# A nanobody against a Paenibacillus sporulation protein

A methionine, its flexible, greasy side chain carried on a strand, marks the binding site on the target, a sporulation protein from Paenibacillus psychroresistens. The binder is a nanobody with three binding loops, CDR1 to CDR3. All structures and binding outcomes here are computed, and none is measured.

Target sequence: MNVQQTVVPTLLPSISPSPTLTPSPAPDTSKVVMENEAFRIFEPAPNAEVGTTFTVKGQARVFEAAFSYSFEDGHKVLSEGNVKAAAGAPEWADFEYTVTYEKPSNPVGALIIFEKSAKDGASTNQLMIPLKFNPDIIEPLQ

Starting nanobody: QVQLVESGGGLVQAEGSLRLSCLVSGDVISLSIIGWYRQAPGKQREFVARIFFDGYAGYADSVRGRFTISKDNSKKTLYLQMGSLQPEDTAVYYCRLLYYNTYWGQGTQVTVSS

Structure prediction before any mutation:
């Protein structure tokens, strides 16, 4: 595992003071459950119980509209992949994708969403969403 | 806002031991993935050890068997017990908490003399 230095979460990006720019559509902040410099998450909410297939929705502001996720139960990676948002930085653009997994070995998992650095592949702007599994599908480690 | 404060660093002879502590502000340690990273002069920050929500510990190969990570949720404190220290373990050690976002402490210097 490479040592990662993530950008410290900052205040919501300021509304542009320039009157000459047409603002991008503002996000409906009433549905944002987590955010940082690169991501605004609409669902799933922290500690939600998730089925073996669940949707992740939000907005991203990332280089070339590309970002990654990892879903783990602390013992293993259950699912991972790369995602494309509707557009790349500097605009906030919608994304929606599905996570499918099997055989979690823990009652709680972590969905981690991040960018990969173009320089060295290091993970940046990481967000972690804790999620619960249906107890009936958990297969504890032997 | 979550704050992390490391302590316990210092100068120690090779084969010696140190115990690092990281005090976590707020009642969030039990809901987080928390661990230790280190950065030696001229090197990138590297993973040392972490604890998942349920207490399951993971270690970098270079420290497995020599270091023990633990936490005390009631004291809001993360620990790193470091044994069999070698000069290669010399670094600034950082506490890192992943609780929604990533938080870092200021670091504590560990220097292992030969």

Residues are numbered sequentially along each chain, without an antibody numbering scheme. Every change is in the nanobody, and each mutant is compared with the parent sequence, the best design so far. A change is carried forward only when its mutant becomes the parent.

## CDR2 and the target's Gly74 loop

Gly58Asn adds a side chain where CDR2 has no steady target contact. Is this mutant worse at binding than the starting nanobody?

Prediction: No, it is far better and becomes the parent sequence. Asn58 only grazes the target's Gly74, too little to explain the gain, which may come from shifts elsewhere. The nanobody's Ile33, Phe52 and Tyr99 now reach the target's Met128, Val108 and Met34, respectively, while its Tyr100 leaves Pro46 and loses a backbone hydrogen bond to Met128.

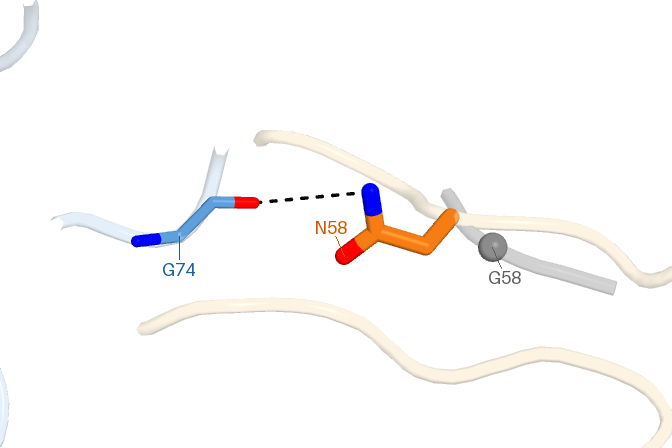
Gly58Asn beside Gly74, with the old residue gray, the new one orange and the target blue. Throughout, dashed lines are the polar contacts of just the one model drawn; the text follows the consensus of the predictions, so the two can differ.

Phe52Asp/Asn101Ser replaces a ring lying against the target's Asp73, Gly74 and Val108 to Ala110, and an asparagine brushing its Asn36, Asn125 and Gln126. Which tag fits: better, worse or tie?

Prediction: Worse, by far. No reliable pose emerges. Trading a ring for a negative charge near the target's Asp73 is a plausible cause, though the changes are not separated.

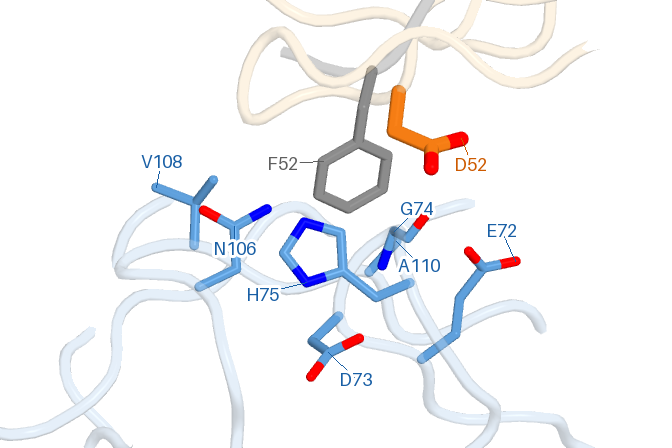
Phe52Asp overlaid on the parent's pose, with target Glu72 to His75, Val108 and Ala110.

Asn58Val alters the residue that grazes the target's Gly74. Does this mutant hold the target more tightly?

Prediction: Seemingly not; its grip loosens. Valine also grazes Gly74, but the nanobody's Ile33 leaves Met128, and Tyr100 takes over from Tyr99 in bonding to that target residue's backbone. This resembles the starting arrangement, suggesting that position 58 influences how the whole nanobody sits.

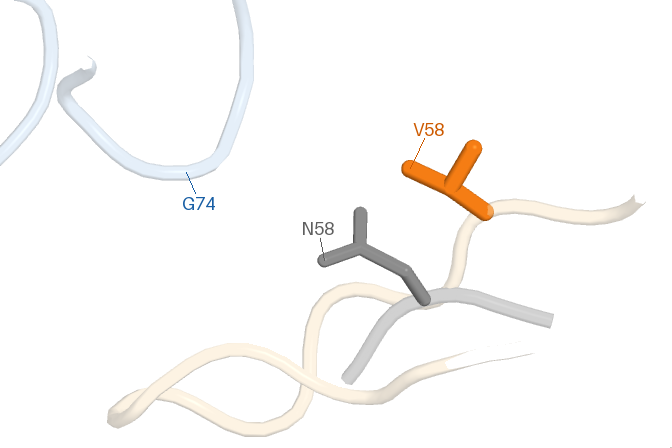
Asn58Val beside the target's Gly74.

## CDR3 and the target's Met34 and Met128

Tyr100Asp/Asn101Arg replaces a tyrosine that rests on the target's Met34 and makes a backbone hydrogen bond to Asn36, along with the lightly touching asparagine next door. Does it make the nanobody less effective at binding?

Prediction: No, more effective, and this mutant becomes the parent. Asp100 keeps the tyrosine's contacts. Arg101 lies against the target's Asn36, hydrogen-bonds to the Glu35 backbone and forms a salt bridge with Glu37. A positive charge probably suits this acidic stretch, although either change could contribute.

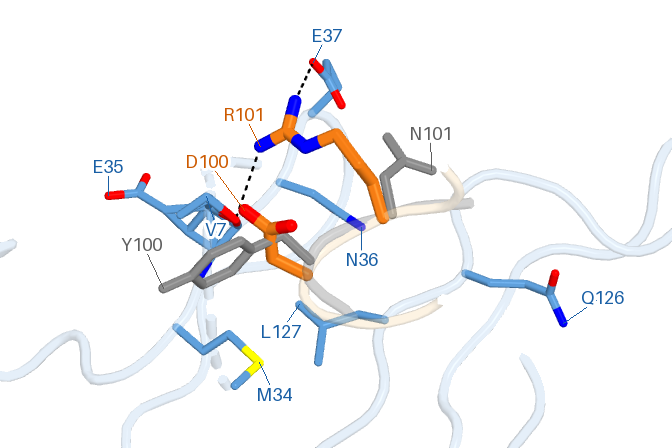
Tyr100Asp/Asn101Arg near the target's Met34, Glu35, Asn36 and Glu37.

Asn58Phe/Tyr99Phe alters the asparagine near the target's Gly74 and a tyrosine that contacts Met34 and Pro130 and pairs backbones with Met128. How should it rank against the parent?

Prediction: Far below. Phe58 settles against the target's Gly74 and His75, but Phe99 is left merely skimming Met128. The lost CDR3 contacts may outweigh the new packing, and either change could have caused their loss.

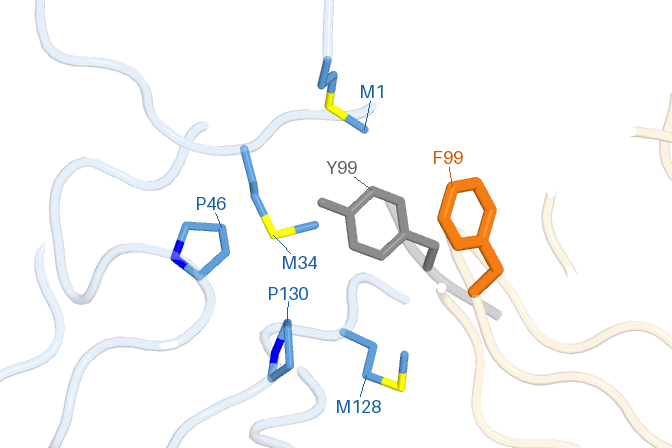
Tyr99Phe with the target's Met34, Pro46, Met128 and Pro130.

Leu98Lys replaces a leucine nestled against the target's Ile112, Gln126 and Met128. Is this mutant worse at binding?

Prediction: Yes, far worse. The model cannot place it with confidence. A charged amine probably fares poorly against this largely nonpolar surface.

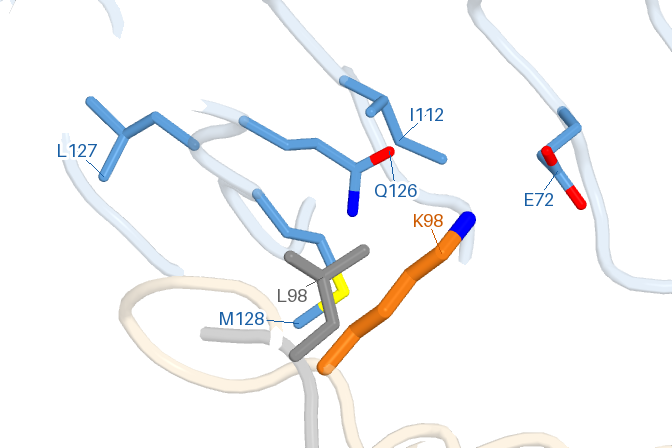
Leu98Lys with the target's Ile112, Gln126 and Met128.

Arg101Ile replaces the arginine that engages the target's Glu35, Asn36 and Glu37. Is it better, worse or a tie?

Prediction: Much worse. Isoleucine still touches Asn36 but offers neither the salt bridge nor the hydrogen bond. The nanobody's Tyr99 and Asp100 also leave the target's Met34, and Tyr99 leaves Pro130, so arginine appears to anchor the loop.

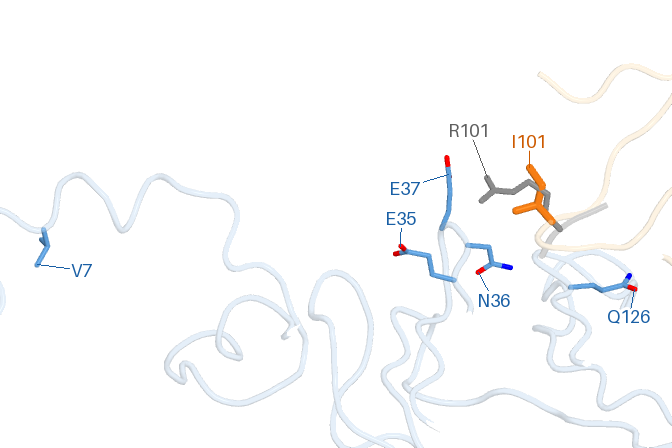
Arg101Ile with the target's Glu35, Asn36 and Glu37.

Leu98Asp/Tyr99Phe alters the leucine on the target's Ile112, Gln126 and Met128 and the tyrosine on its Met34, Met128 and Pro130. Does the mutant hold on more tightly?

Prediction: Seemingly not; its grip loosens greatly. No dependable pose is found. Burying a charge at position 98 is a likely cost, though the missing tyrosine hydroxyl may matter too.

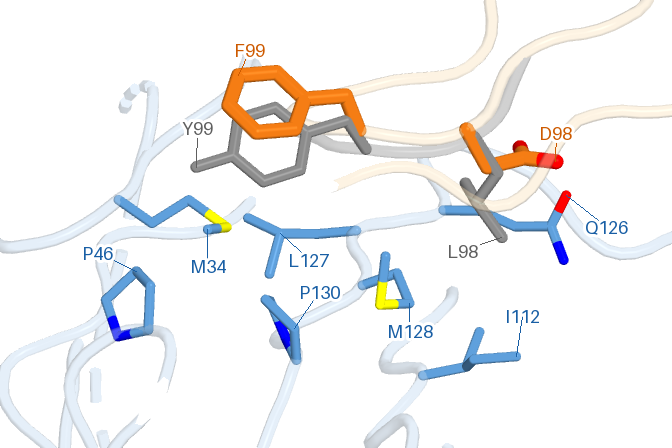
Leu98Asp/Tyr99Phe overlaid on the parent's pose, with target Met34, Ile112, Met128 and Pro130.

## Around the target's Val108 and Pro130

Ser32Met lengthens a CDR1 residue that just reaches the target's Met128. Does it make binding less effective?

Prediction: Yes, much less effective. The pose becomes uncertain, leaving no contacts to explain the loss. There may be room here only for a small side chain.

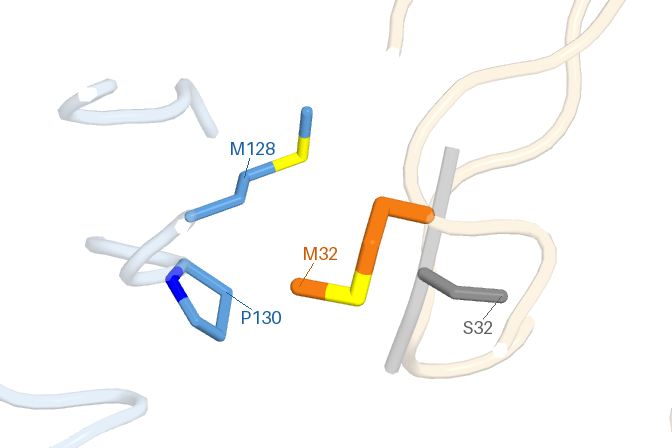
Ser32Met near the target's Met128 and Pro130.

Phe53Trp enlarges a CDR2 ring resting on the target's Val108, Ala110, Met128 and Pro130. Where does it rank?

Prediction: Above the parent, which it replaces. Tryptophan keeps those contacts and adds Gly109, probably covering the nonpolar patch more fully. The nanobody's Leu31 and Tyr56 gain the target's Asn47 and Asn106, respectively, and Asn58 hydrogen-bonds to the Gly74 backbone. In exchange, its Phe52 leaves Val108 and Gly109, and its Asp54 loses a hydrogen bond to Asn106.

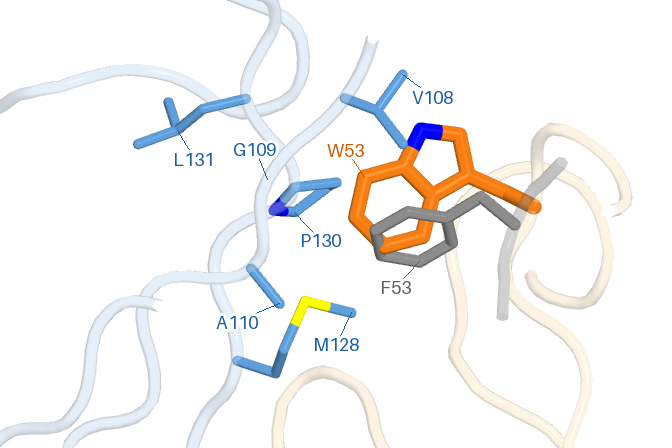
Phe53Trp with the target's Val108, Gly109, Ala110, Met128 and Pro130.

Asp54Met replaces a CDR2 aspartate that leans on the target's Val108. Is this mutant worse at binding?

Prediction: Yes, far worse. It has no trustworthy pose, although methionine might seem a natural partner for valine. Aspartate may help shape the loop, as it often does in turns.

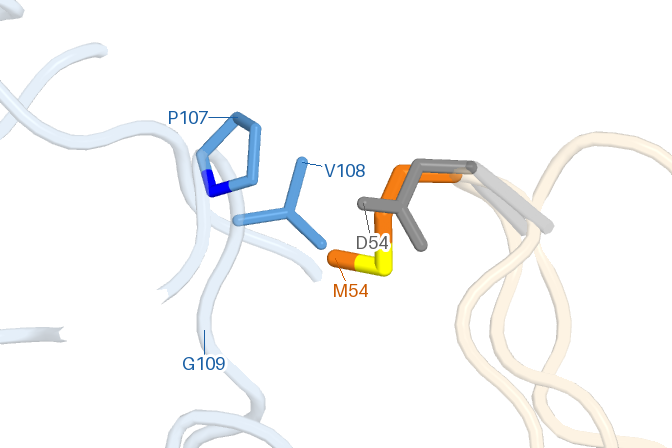
Asp54Met overlaid on the parent's pose, with target Pro107, Val108 and Gly109.

Leu31Tyr alters a CDR1 leucine packed against the target's Asn47 and Pro130. Which tag applies: better, worse or tie?

Prediction: Worse, by a wide margin. Tyrosine only skims Asn47, Met128 and Pro130. Its larger, rigid ring apparently cannot settle where leucine does.

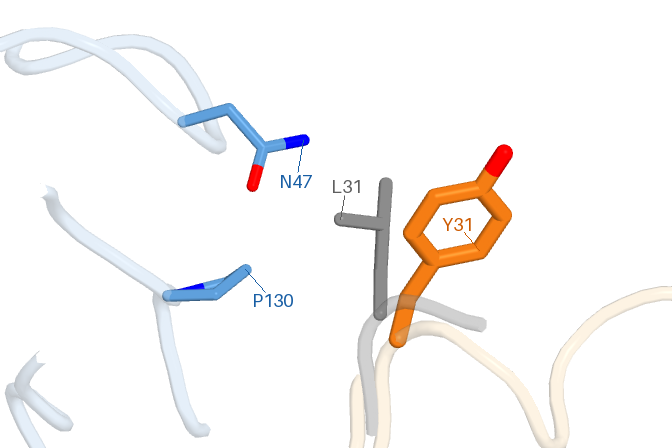
Leu31Tyr with the target's Asn47 and Pro130.

## Across the CDR2 and CDR3 faces

Asp100Leu replaces the aspartate that rests on the target's Met34 and makes a backbone hydrogen bond to Asn36. Does this mutant hold on more tightly?

Prediction: Seemingly not; its grip is far looser. No convincing pose remains. The contacts do not explain why, since tyrosine made the same ones as aspartate in an earlier parent.

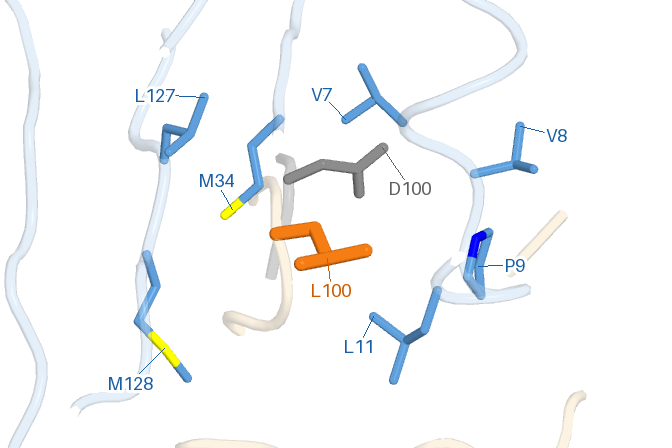
Asp100Leu near the target's Met34, Leu127 and Met128.

Phe52Tyr/Asp100Thr alters the ring on the target's Asp73, Gly74 and Ala110, plus the aspartate beside its Met34 and Asn36. Does the pair make binding less effective?

Prediction: Yes, far less effective. Thr100 keeps the aspartate's contacts, while Tyr52 stays on Gly74 and hydrogen-bonds to the target's Glu72. However, the nanobody's Arg50 loses its salt bridge to Glu72, and its Leu31 leaves Asn47 and Pro130. The new hydroxyl may compete with Arg50, though neither change is isolated.

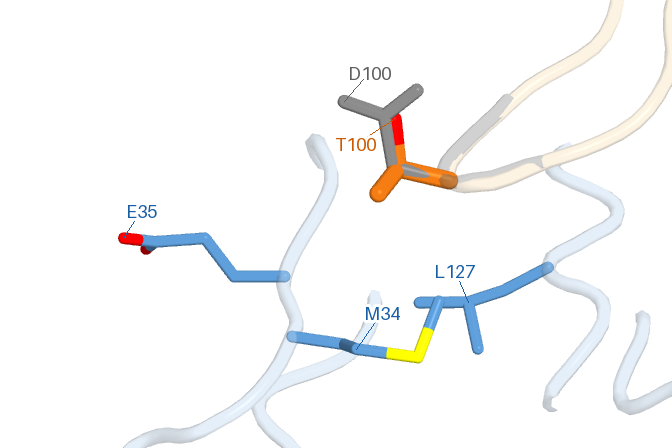
Asp100Thr with the target's Met34, Glu35 and Leu127.

Phe52Tyr/Leu98Phe alters that same ring together with the leucine on the target's Ile112, Gln126 and Met128. How should it rank?

Prediction: Far below the parent. Its placement is unresolved. Both side chains grow, so either might crowd a close fit.

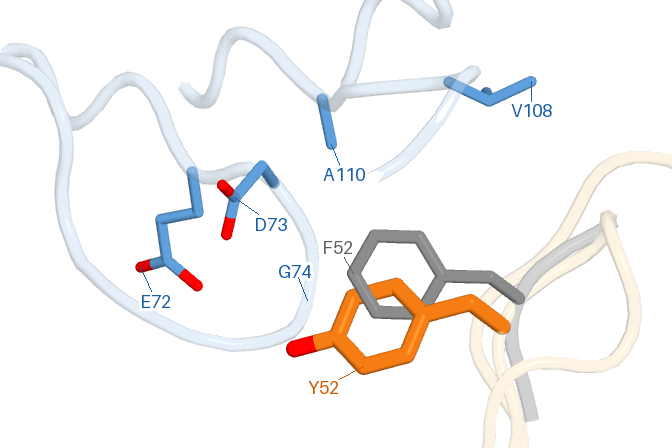
Phe52Tyr with the target's Glu72, Asp73, Gly74, Val108 and Ala110.

Asp54Leu replaces the aspartate beside the target's Val108. Is this mutant worse at binding?

Prediction: Yes, much worse. Leucine still contacts Val108, but the nanobody's Leu31 leaves Asn47 and Pro130, and its Phe52 leaves Asp73. As with methionine, a greasy replacement may disturb how the loop sits.

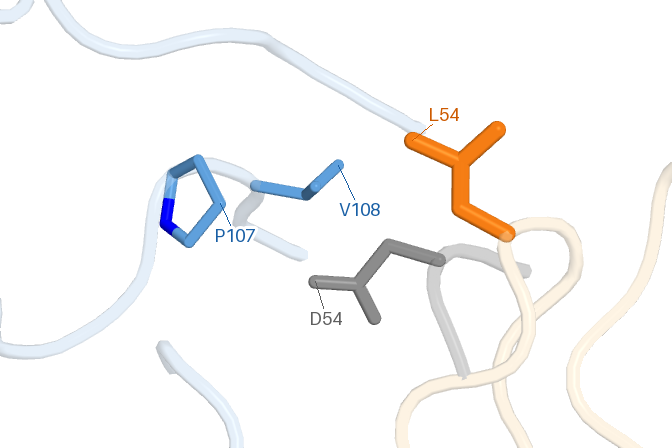
Asp54Leu with the target's Pro107 and Val108.

Tyr56Lys/Leu98Phe replaces a CDR2 ring lying on the target's Gly74, His75 and Asn106, and the leucine on its Ile112, Gln126 and Met128. Is it better, worse or a tie?

Prediction: Far worse. The model yields no firm pose. Lost aromatic packing at position 56, crowding at position 98, or both could be responsible.

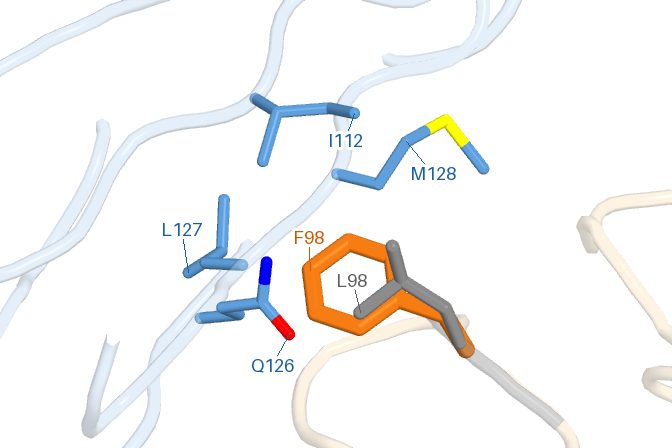
Leu98Phe overlaid on the parent's pose, with target Ile112, Gln126, Leu127 and Met128.

## What the target wants

The best design combines Gly58Asn/Phe53Trp/Tyr100Asp/Asn101Arg. It has a confidently modelled interface and is predicted to bind far better than the starting nanobody.

Final nanobody: QVQLVESGGGLVQAEGSLRLSCLVSGDVISLSIIGWYRQAPGKQREFVARIFWDGYANYADSVRGRFTISKDNSKKTLYLQMGSLQPEDTAVYYCRLLYDRTYWGQGTQVTVSS

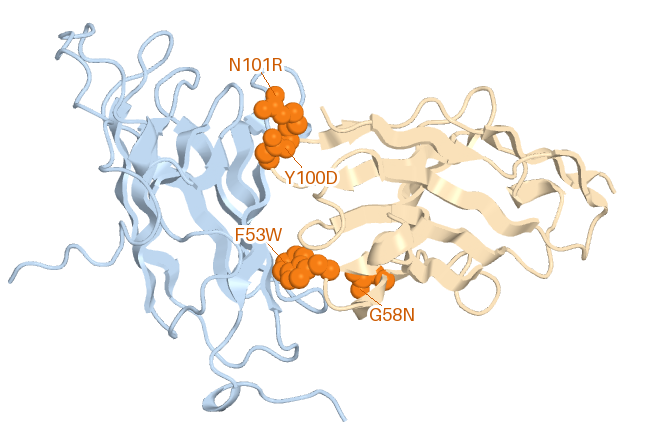
The final complex, with the target pale blue, the nanobody pale orange and side chains that differ from the start as orange spheres.

The predictions favor close-fitting nonpolar cover around the target's Met128 and Pro130. On the nanobody, that means broad rings at Trp53 and Tyr99 and aliphatic side chains at Leu31, Ile33 and Leu98. Its Phe52 and Tyr56 lie along the target's Gly74 loop, where Asn58 offers a hydrogen bond.

Around that core, the predictions favor positive charge facing the target's acids. The nanobody's Arg101 pairs with Glu37, and its Arg50, never varied here, pairs with Glu72. Aspartate is the favored residue among those tried at nanobody positions 54 and 100.

The predictions argue against charge at position 98, extra bulk at 31 or 32, and leucine or similar aliphatic replacements at 54, 100 or 101. Changes at 52, 56 and 99 also fare poorly, but appear only in pairs, so their individual costs remain uncertain.